# Designing a nanobody against a PH domain-containing protein

The target is a PH domain-containing protein from Rhodobacterales: MTWDGKKIVGLRDQTVGENAALYEFLLLPEEQVVREFKSVRDCLICTDRRVISIDVQGLRGKKKEFVSIAYASVTAFSVETAGTFDLDSELKIWLSGMGLVQFEFLKGADVMPLISLLSKATIGAK

The starting nanobody, numbered sequentially along its chain: QVQLVESGGGLVQAGDSLRLSCAASGRTYAINYMAWFRQAPGKEREFVAAILRLDGTTYYADSVRGRFTISKDNAKNTVNLRMNSLKSEDTAIYYCAASNDTDKYRVREEDFYKYWGQGTQVTVSS

Computed backbone of the complex, before any changes:
Amino acid sequence: MTWDGKKIVGLRDQTVGENAALYEFLLLPEEQVVREFKSVRDCLICTDRRVISIDVQGLRGKKKEFVSIAYASVTAFSVETAGTFDLDSELKIWLSGMGLVQFEFLKGADVMPLISLLSKATIGAK
Amino acid sequence: QVQLVESGGGLVQAGDSLRLSCAASGRTYAINYMAWFRQAPGKEREFVAAILRLDGTTYYADSVRGRFTISKDNAKNTVNLRMNSLKSEDTAIYYCAASNDTDKYRVREEDFYKYWGQGTQVTVSS
Repeated sequence: MTWDGKKIVGLRDQTVGENAALYEFLLLPEEQVVREFKSVRDCLICTDRRVISIDVQGLRGKKKEFVSIAYASVTAFSVETAGTFDLDSELKIWLSGMGLVQFEFLKGADVMPLISLLSKATIGAK
Repeated sequence: QVQLVESGGGLVQAGDSLRLSCAASGRTYAINYMAWFRQAPGKEREFVAAILRLDGTTYYADSVRGRFTISKDNAKNTVNLRMNSLKSEDTAIYYCAASNDTDKYRVREEDFYKYWGQGTQVTVSS
């Protein structure tokens, strides 16, 4: 399976911890969850170190795929909106050795903290 | 699902220093802000200081700016309030509070904080 061109759509803001059963076991000591997003089949967890994408697969959601994307692996990113702050946002992330991954957030999702983390990581800030 | 326990309160004289500590347990990875509020007898609970756990950004009430310092130790899931040059007006019950919300414009608001400690008494005699 290739990750190049993967697109996750329909992401809505969640209260951090709302989907803790899906991701809590993956967190490192001292790792902090900054934002949590959910769509019908996908959960996107933004921590202080990485983005964790959870794809719930199979009947009754028994299969799950977890993808850990370190901010340090991001070579470039872009954010596109339809010209007003009230519209959907599309985030594109280019990953060293992995290609392009895309996320589309529904209107009202607060993506600015994720953009800030990506900005810091892509300029080498610590 | 987050528990907060304050410590360090007591009786001191005006001009003295005191250090309060707040230990968080439970789902601490979901906490974005930690804060101190205080309530003097017969008054409403008021904001004292807050800190963003991600990067250490601090916020202070005007009445304590320059005298109080909020700090964090993420490894121990604690936040501290160092109170210098204490005045009789600082006499109050001091409460630790935590929020999983990310809206920095609401950090001084009591309703922003979901989790609260039981409080620790600070008494400053003149």

All structures and binding outcomes here are computer predictions, with nothing measured at the bench.

## The binder's CDR loops

Does N32R, in the binder's CDR1, weaken or strengthen the predicted grip on the target? The starting design has no reliable modelled position, so N32 has no contacts to name.

Prediction: Neither, the grip is essentially unchanged. A long, positive side chain leaves the placement just as uncertain, and the starting design stays.

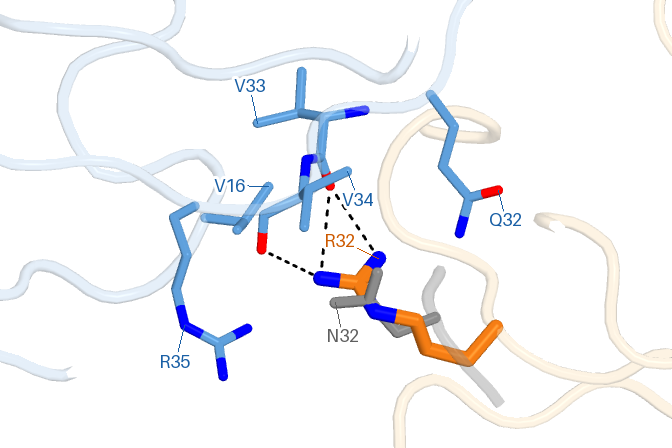
N32R near target V16 and Q32 to R35, with the old side chain gray, the new one orange and the target's residues blue. Each close-up shows one of several predicted models, with close polar atoms joined by dashes; the description keeps to bonds found in a majority of the models.

Do N32L in CDR1, D55G in CDR2 and T102Y in CDR3 together do anything to binding? None of the original residues has a known partner.

Prediction: Yes, they weaken it. Three polar side chains give way to leucine, glycine and an aromatic ring, and no dependable pose emerges to show which swap is responsible.

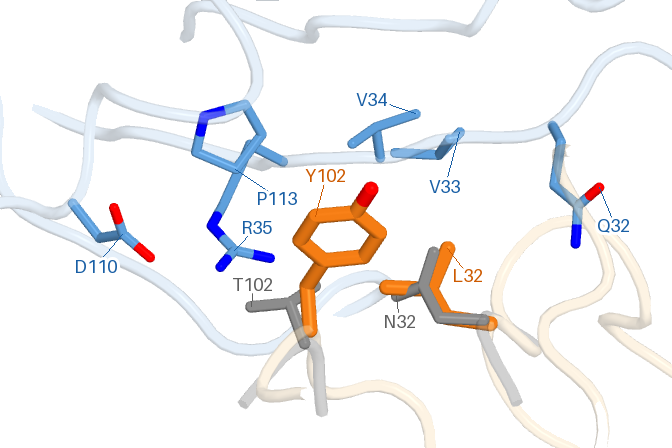
T102Y and N32L with target Q32 to R35, D110 and P113.

Should a design with Y29F and I31V in CDR1, plus N100E in CDR3, bind worse than the starting one? The old contacts are again unknown.

Prediction: Yes, worse. The swaps remove a hydroxyl, trim a hydrophobic side chain and add a negative charge, but the complex remains too uncertain to interpret.

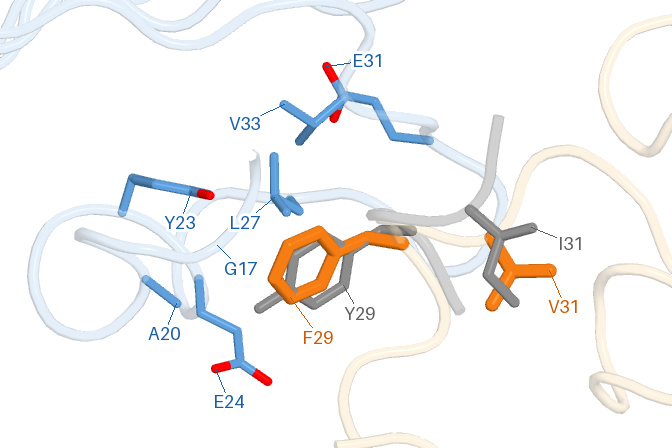
Y29F and I31V with target residues including A20, Y23, E24 and L27.

What about Y29L, N32T and T102E, at binder positions whose partners are still undefined: do they loosen or tighten the grip?

Prediction: They loosen it. With smaller side chains in CDR1 and an acid in CDR3, the binder still finds no settled position, so contacts offer no explanation.

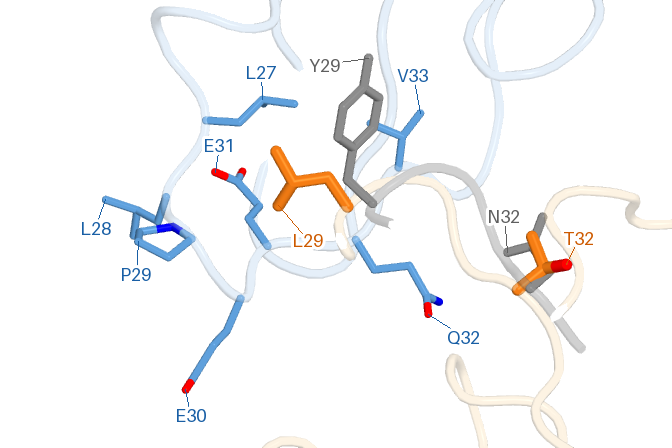
Y29L and N32T beside the target stretch from L27 to V33.

Does the combination Y29K, N100T and T102I affect binding at all? It too is made on the starting design, with no established contacts to lose.

Prediction: Yes, it weakens it. The lysine in CDR1 and the β-branched residues in CDR3 yield no convincing pose. None of these swaps is carried forward.

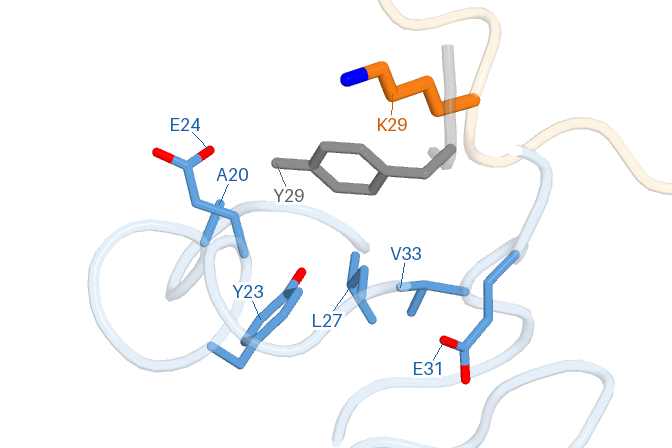
Y29K with target A20, Y23, E24, L27, E31 and V33.

## CDR1, from position 27 to 32

Should N32Q bind worse than the starting design? It keeps the amide of the binder's N32, whose partners are unknown, and extends it by one methylene.

Prediction: No, it should bind far better. A clear pose appears, with the binder's Q32 resting against target V16 and hydrogen bonding to the backbone of target V33. The extra length plausibly brings the amide within reach of that backbone, a fit that the longer, charged arginine apparently cannot match. This becomes the best design so far.

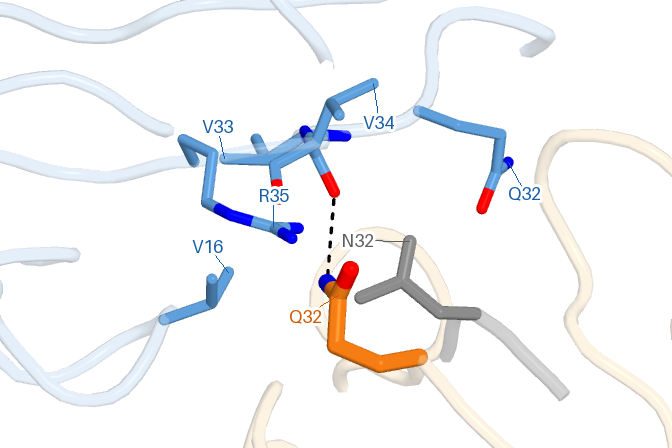
N32Q with target V16 and Q32 to R35.

Does adding Y29Q strengthen or weaken the grip? The binder's Y29 lies against target A20, Y23, E24 and L27 and hydrogen bonds to E24, while its backbone pairs with that of target V33.

Prediction: It weakens it. Q29 retains the L27 contact and the V33 pairing, and hydrogen bonds to the backbone of target L28, P29 and E31. The binder's R27 also picks up target A20. In this design, those gains seem not to repay the loss of the ring's contacts with the target helix. Y29 stays.

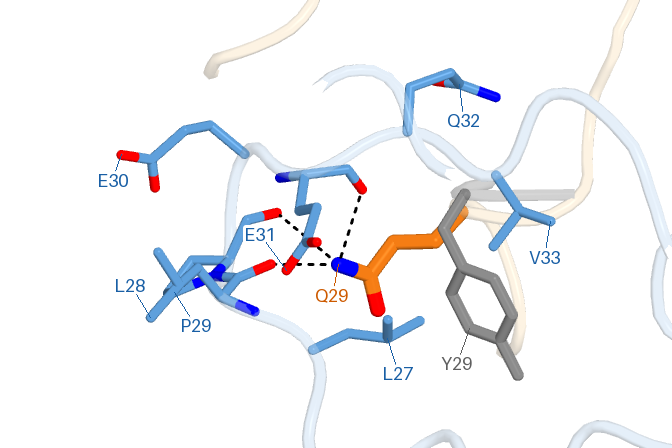
Y29Q beside target residues L27 to V33.

Does T28Q make any difference to binding? The binder's T28, in CDR1, only grazes target Q32.

Prediction: Not really, it is neutral. Q28 brushes target P29 instead, and the binder's R27 gains contact with target A20. Position 28 probably sits too far toward the rim for this swap to matter, and it is not kept.

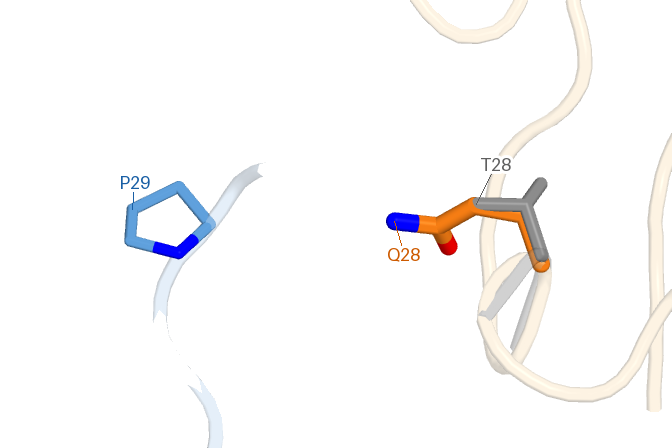
T28Q next to target P29.

Should R27Y bind worse than the best design so far? The binder's R27 forms a salt bridge with E24 on the target helix.

Prediction: Yes, far worse. The model can no longer place the binder reliably. The swap both removes a charge and introduces a rigid ring, and this design alone cannot tell us which matters.

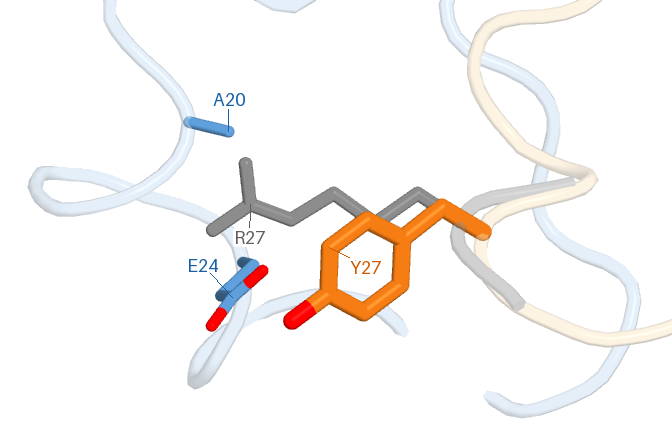
R27Y with target A20 and E24.

Do R27P, Y29R and R53V together tighten or loosen the grip? The binder's R27 pairs with target E24, and its Y29 contacts the helix, L27 and the V33 backbone. R53, in CDR2, leans on target Q32 and hydrogen bonds to it.

Prediction: They loosen it greatly. The defined pose disappears. Proline restricts the backbone and all three swaps alter contacting residues, so no single one can be blamed.

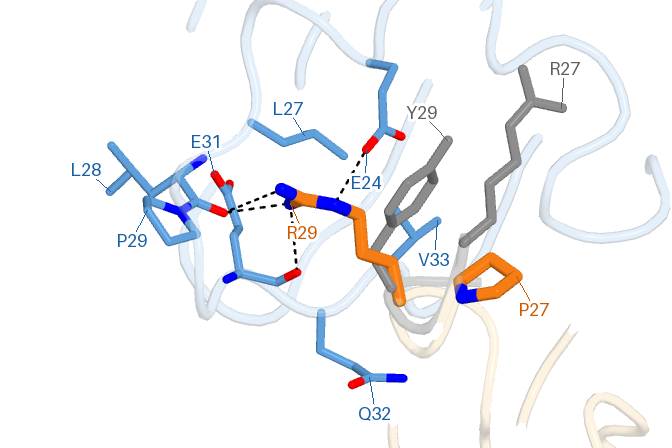
Y29R and R27P with target residues including E24, L27, P29 and V33.

Does R27G do anything to binding? It removes the whole side chain that makes the binder's salt bridge to target E24.

Prediction: Not really, it is about the same. G27 has no lasting contact with the target, so the salt bridge looks dispensable. That suggests the trouble with tyrosine is its bulk or its effect on the loop's shape, more than the missing charge. The best design so far keeps R27.

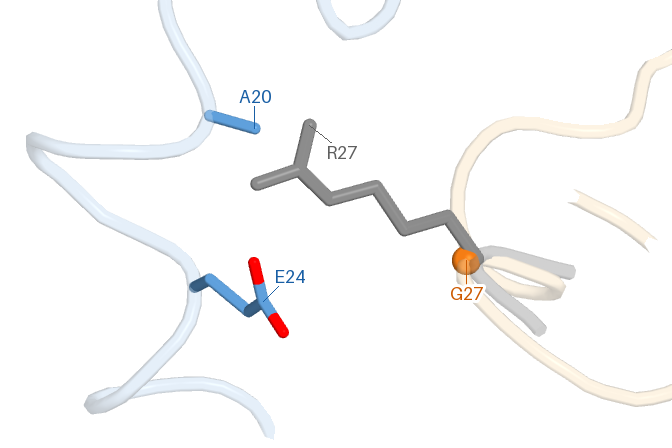
R27G with target A20 and E24.

Should Q32M bind worse than the best design so far? The binder's Q32 touches target V16 and hydrogen bonds to the backbone of target V33.

Prediction: Yes, far worse. No trustworthy pose remains. Methionine has a similar reach and could in principle pack against a valine, but it lacks the amide. Taken with the asparagine and arginine designs, this suggests that the position needs both glutamine's length and its hydrogen bonding, so Q32 stays.

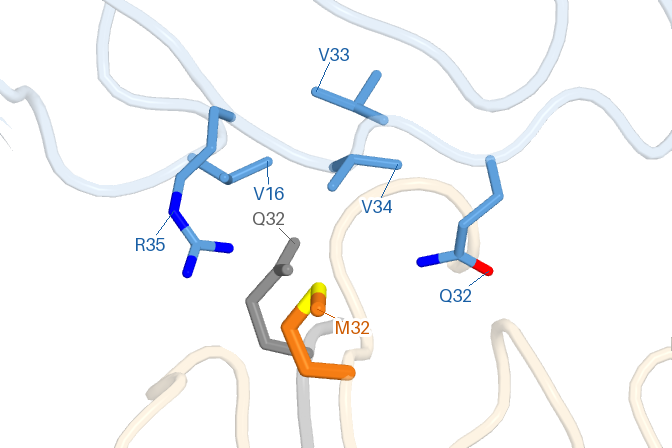
Q32M with target V16 and Q32 to R35.

## CDR2 and the neighbouring CDR1 residues

Does L54Y weaken or strengthen the grip? The binder's L54, in CDR2, sits against V34 on a target strand.

Prediction: Neither, it is essentially unchanged. Y54 rests on the same valine and finds no further partner, so the ring seems simply to do the leucine's job. The swap is not adopted here.

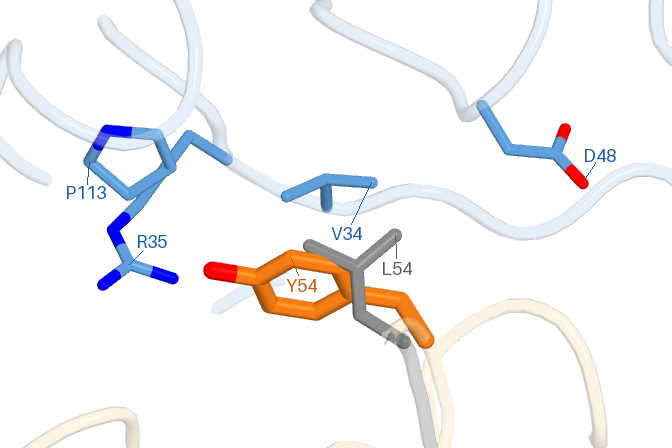
L54Y with target V34, R35, D48 and P113.

Do Y29Q, A30V and R53M together change binding? The binder's Y29 contacts target A20, Y23, E24, L27 and the V33 backbone. Its A30 touches target V16, and its R53 packs against and hydrogen bonds to target Q32.

Prediction: Yes, they strengthen it. V30 reaches target G17 and V33 as well as V16. Q29 keeps the L27 contact and the V33 pairing, hydrogen bonds to the backbone of target L28 and E31, and uses its own backbone to bond with target Q32. M53 only skims that target glutamine, and the binder's R27 gains target A20.

Y29Q alone is predicted to weaken binding, so the gain presumably depends on one or both of its companions. Valine may fill hydrophobic space that alanine leaves open, perhaps more easily once the neighbouring ring is gone, but no design isolates this. All three swaps enter the best design so far.

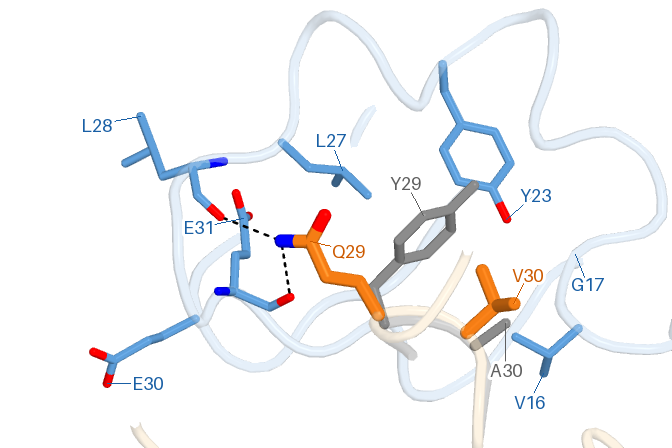
Y29Q and A30V with target residues including V16, G17, Y23, L27 and E31.

Should L54Y, made on this new background, bind worse than the best design so far? The binder's L54 still rests on target V34.

Prediction: No, it should bind better. Y54 now covers target Q32 as well as V34, and the binder's V30 gains target Y23. The backbones of binder Q29 and I31 lose their hydrogen bonds to target Q32. One possibility is that replacing R53 frees that glutamine to meet the ring, which would explain why the same swap is neutral on the earlier background. Y54 is kept.

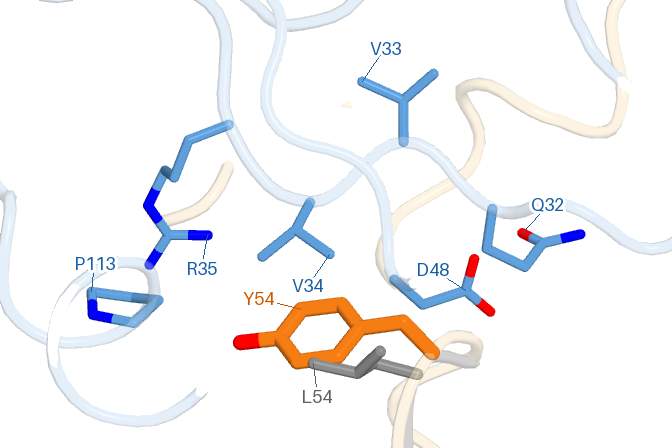
L54Y with target Q32 to R35, D48 and P113.

## What this target wants from a binder

The best design overall carries Y29Q, A30V, N32Q, R53M and L54Y. It has a well-defined modelled interface and is predicted to bind far better than the start.

Its sequence: QVQLVESGGGLVQAGDSLRLSCAASGRTQVIQYMAWFRQAPGKEREFVAAILMYDGTTYYADSVRGRFTISKDNAKNTVNLRMNSLKSEDTAIYYCAASNDTDKYRVREEDFYKYWGQGTQVTVSS

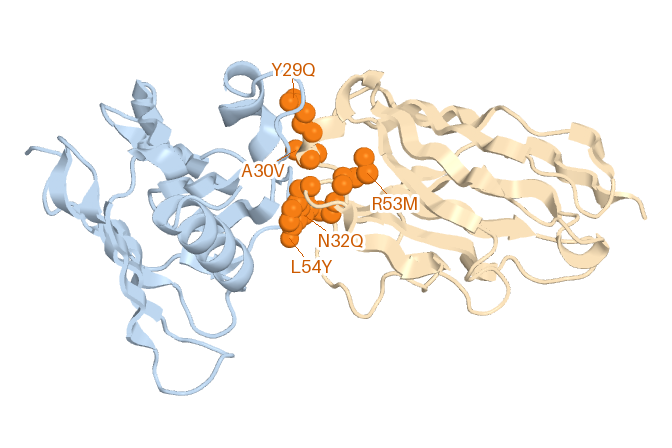
The final complex, with the target pale blue, the binder pale orange and the side chains that differ from the start shown as orange spheres.

The predictions favor an interface led by CDR1 that combines hydrogen bonds to the target's backbone with compact hydrophobic packing. The clearest preference is for glutamine at binder position 32, reaching target V16 and the V33 backbone. Valine at 30 sits among target V16, G17, Y23 and V33. Glutamine at 29 touches target L27 and bonds to the backbone of L28, E31 and V33, but it is favored only in the company of binder V30 and M53. In that same setting, tyrosine is preferred at 54, against target Q32 and V34.

Around this core, the binder's R27 meets target A20 and E24, although glycine serves about as well in the design where it is tested. Framework A75 touches target E30, and T102 in CDR3 touches target R35, but neither is tested alone.

The predictions argue against tyrosine at binder position 27, against asparagine, arginine or methionine in place of glutamine at 32, and against making Y29Q by itself. They also favor retesting a swap once its neighbours change, since its value here can depend on the residues around it.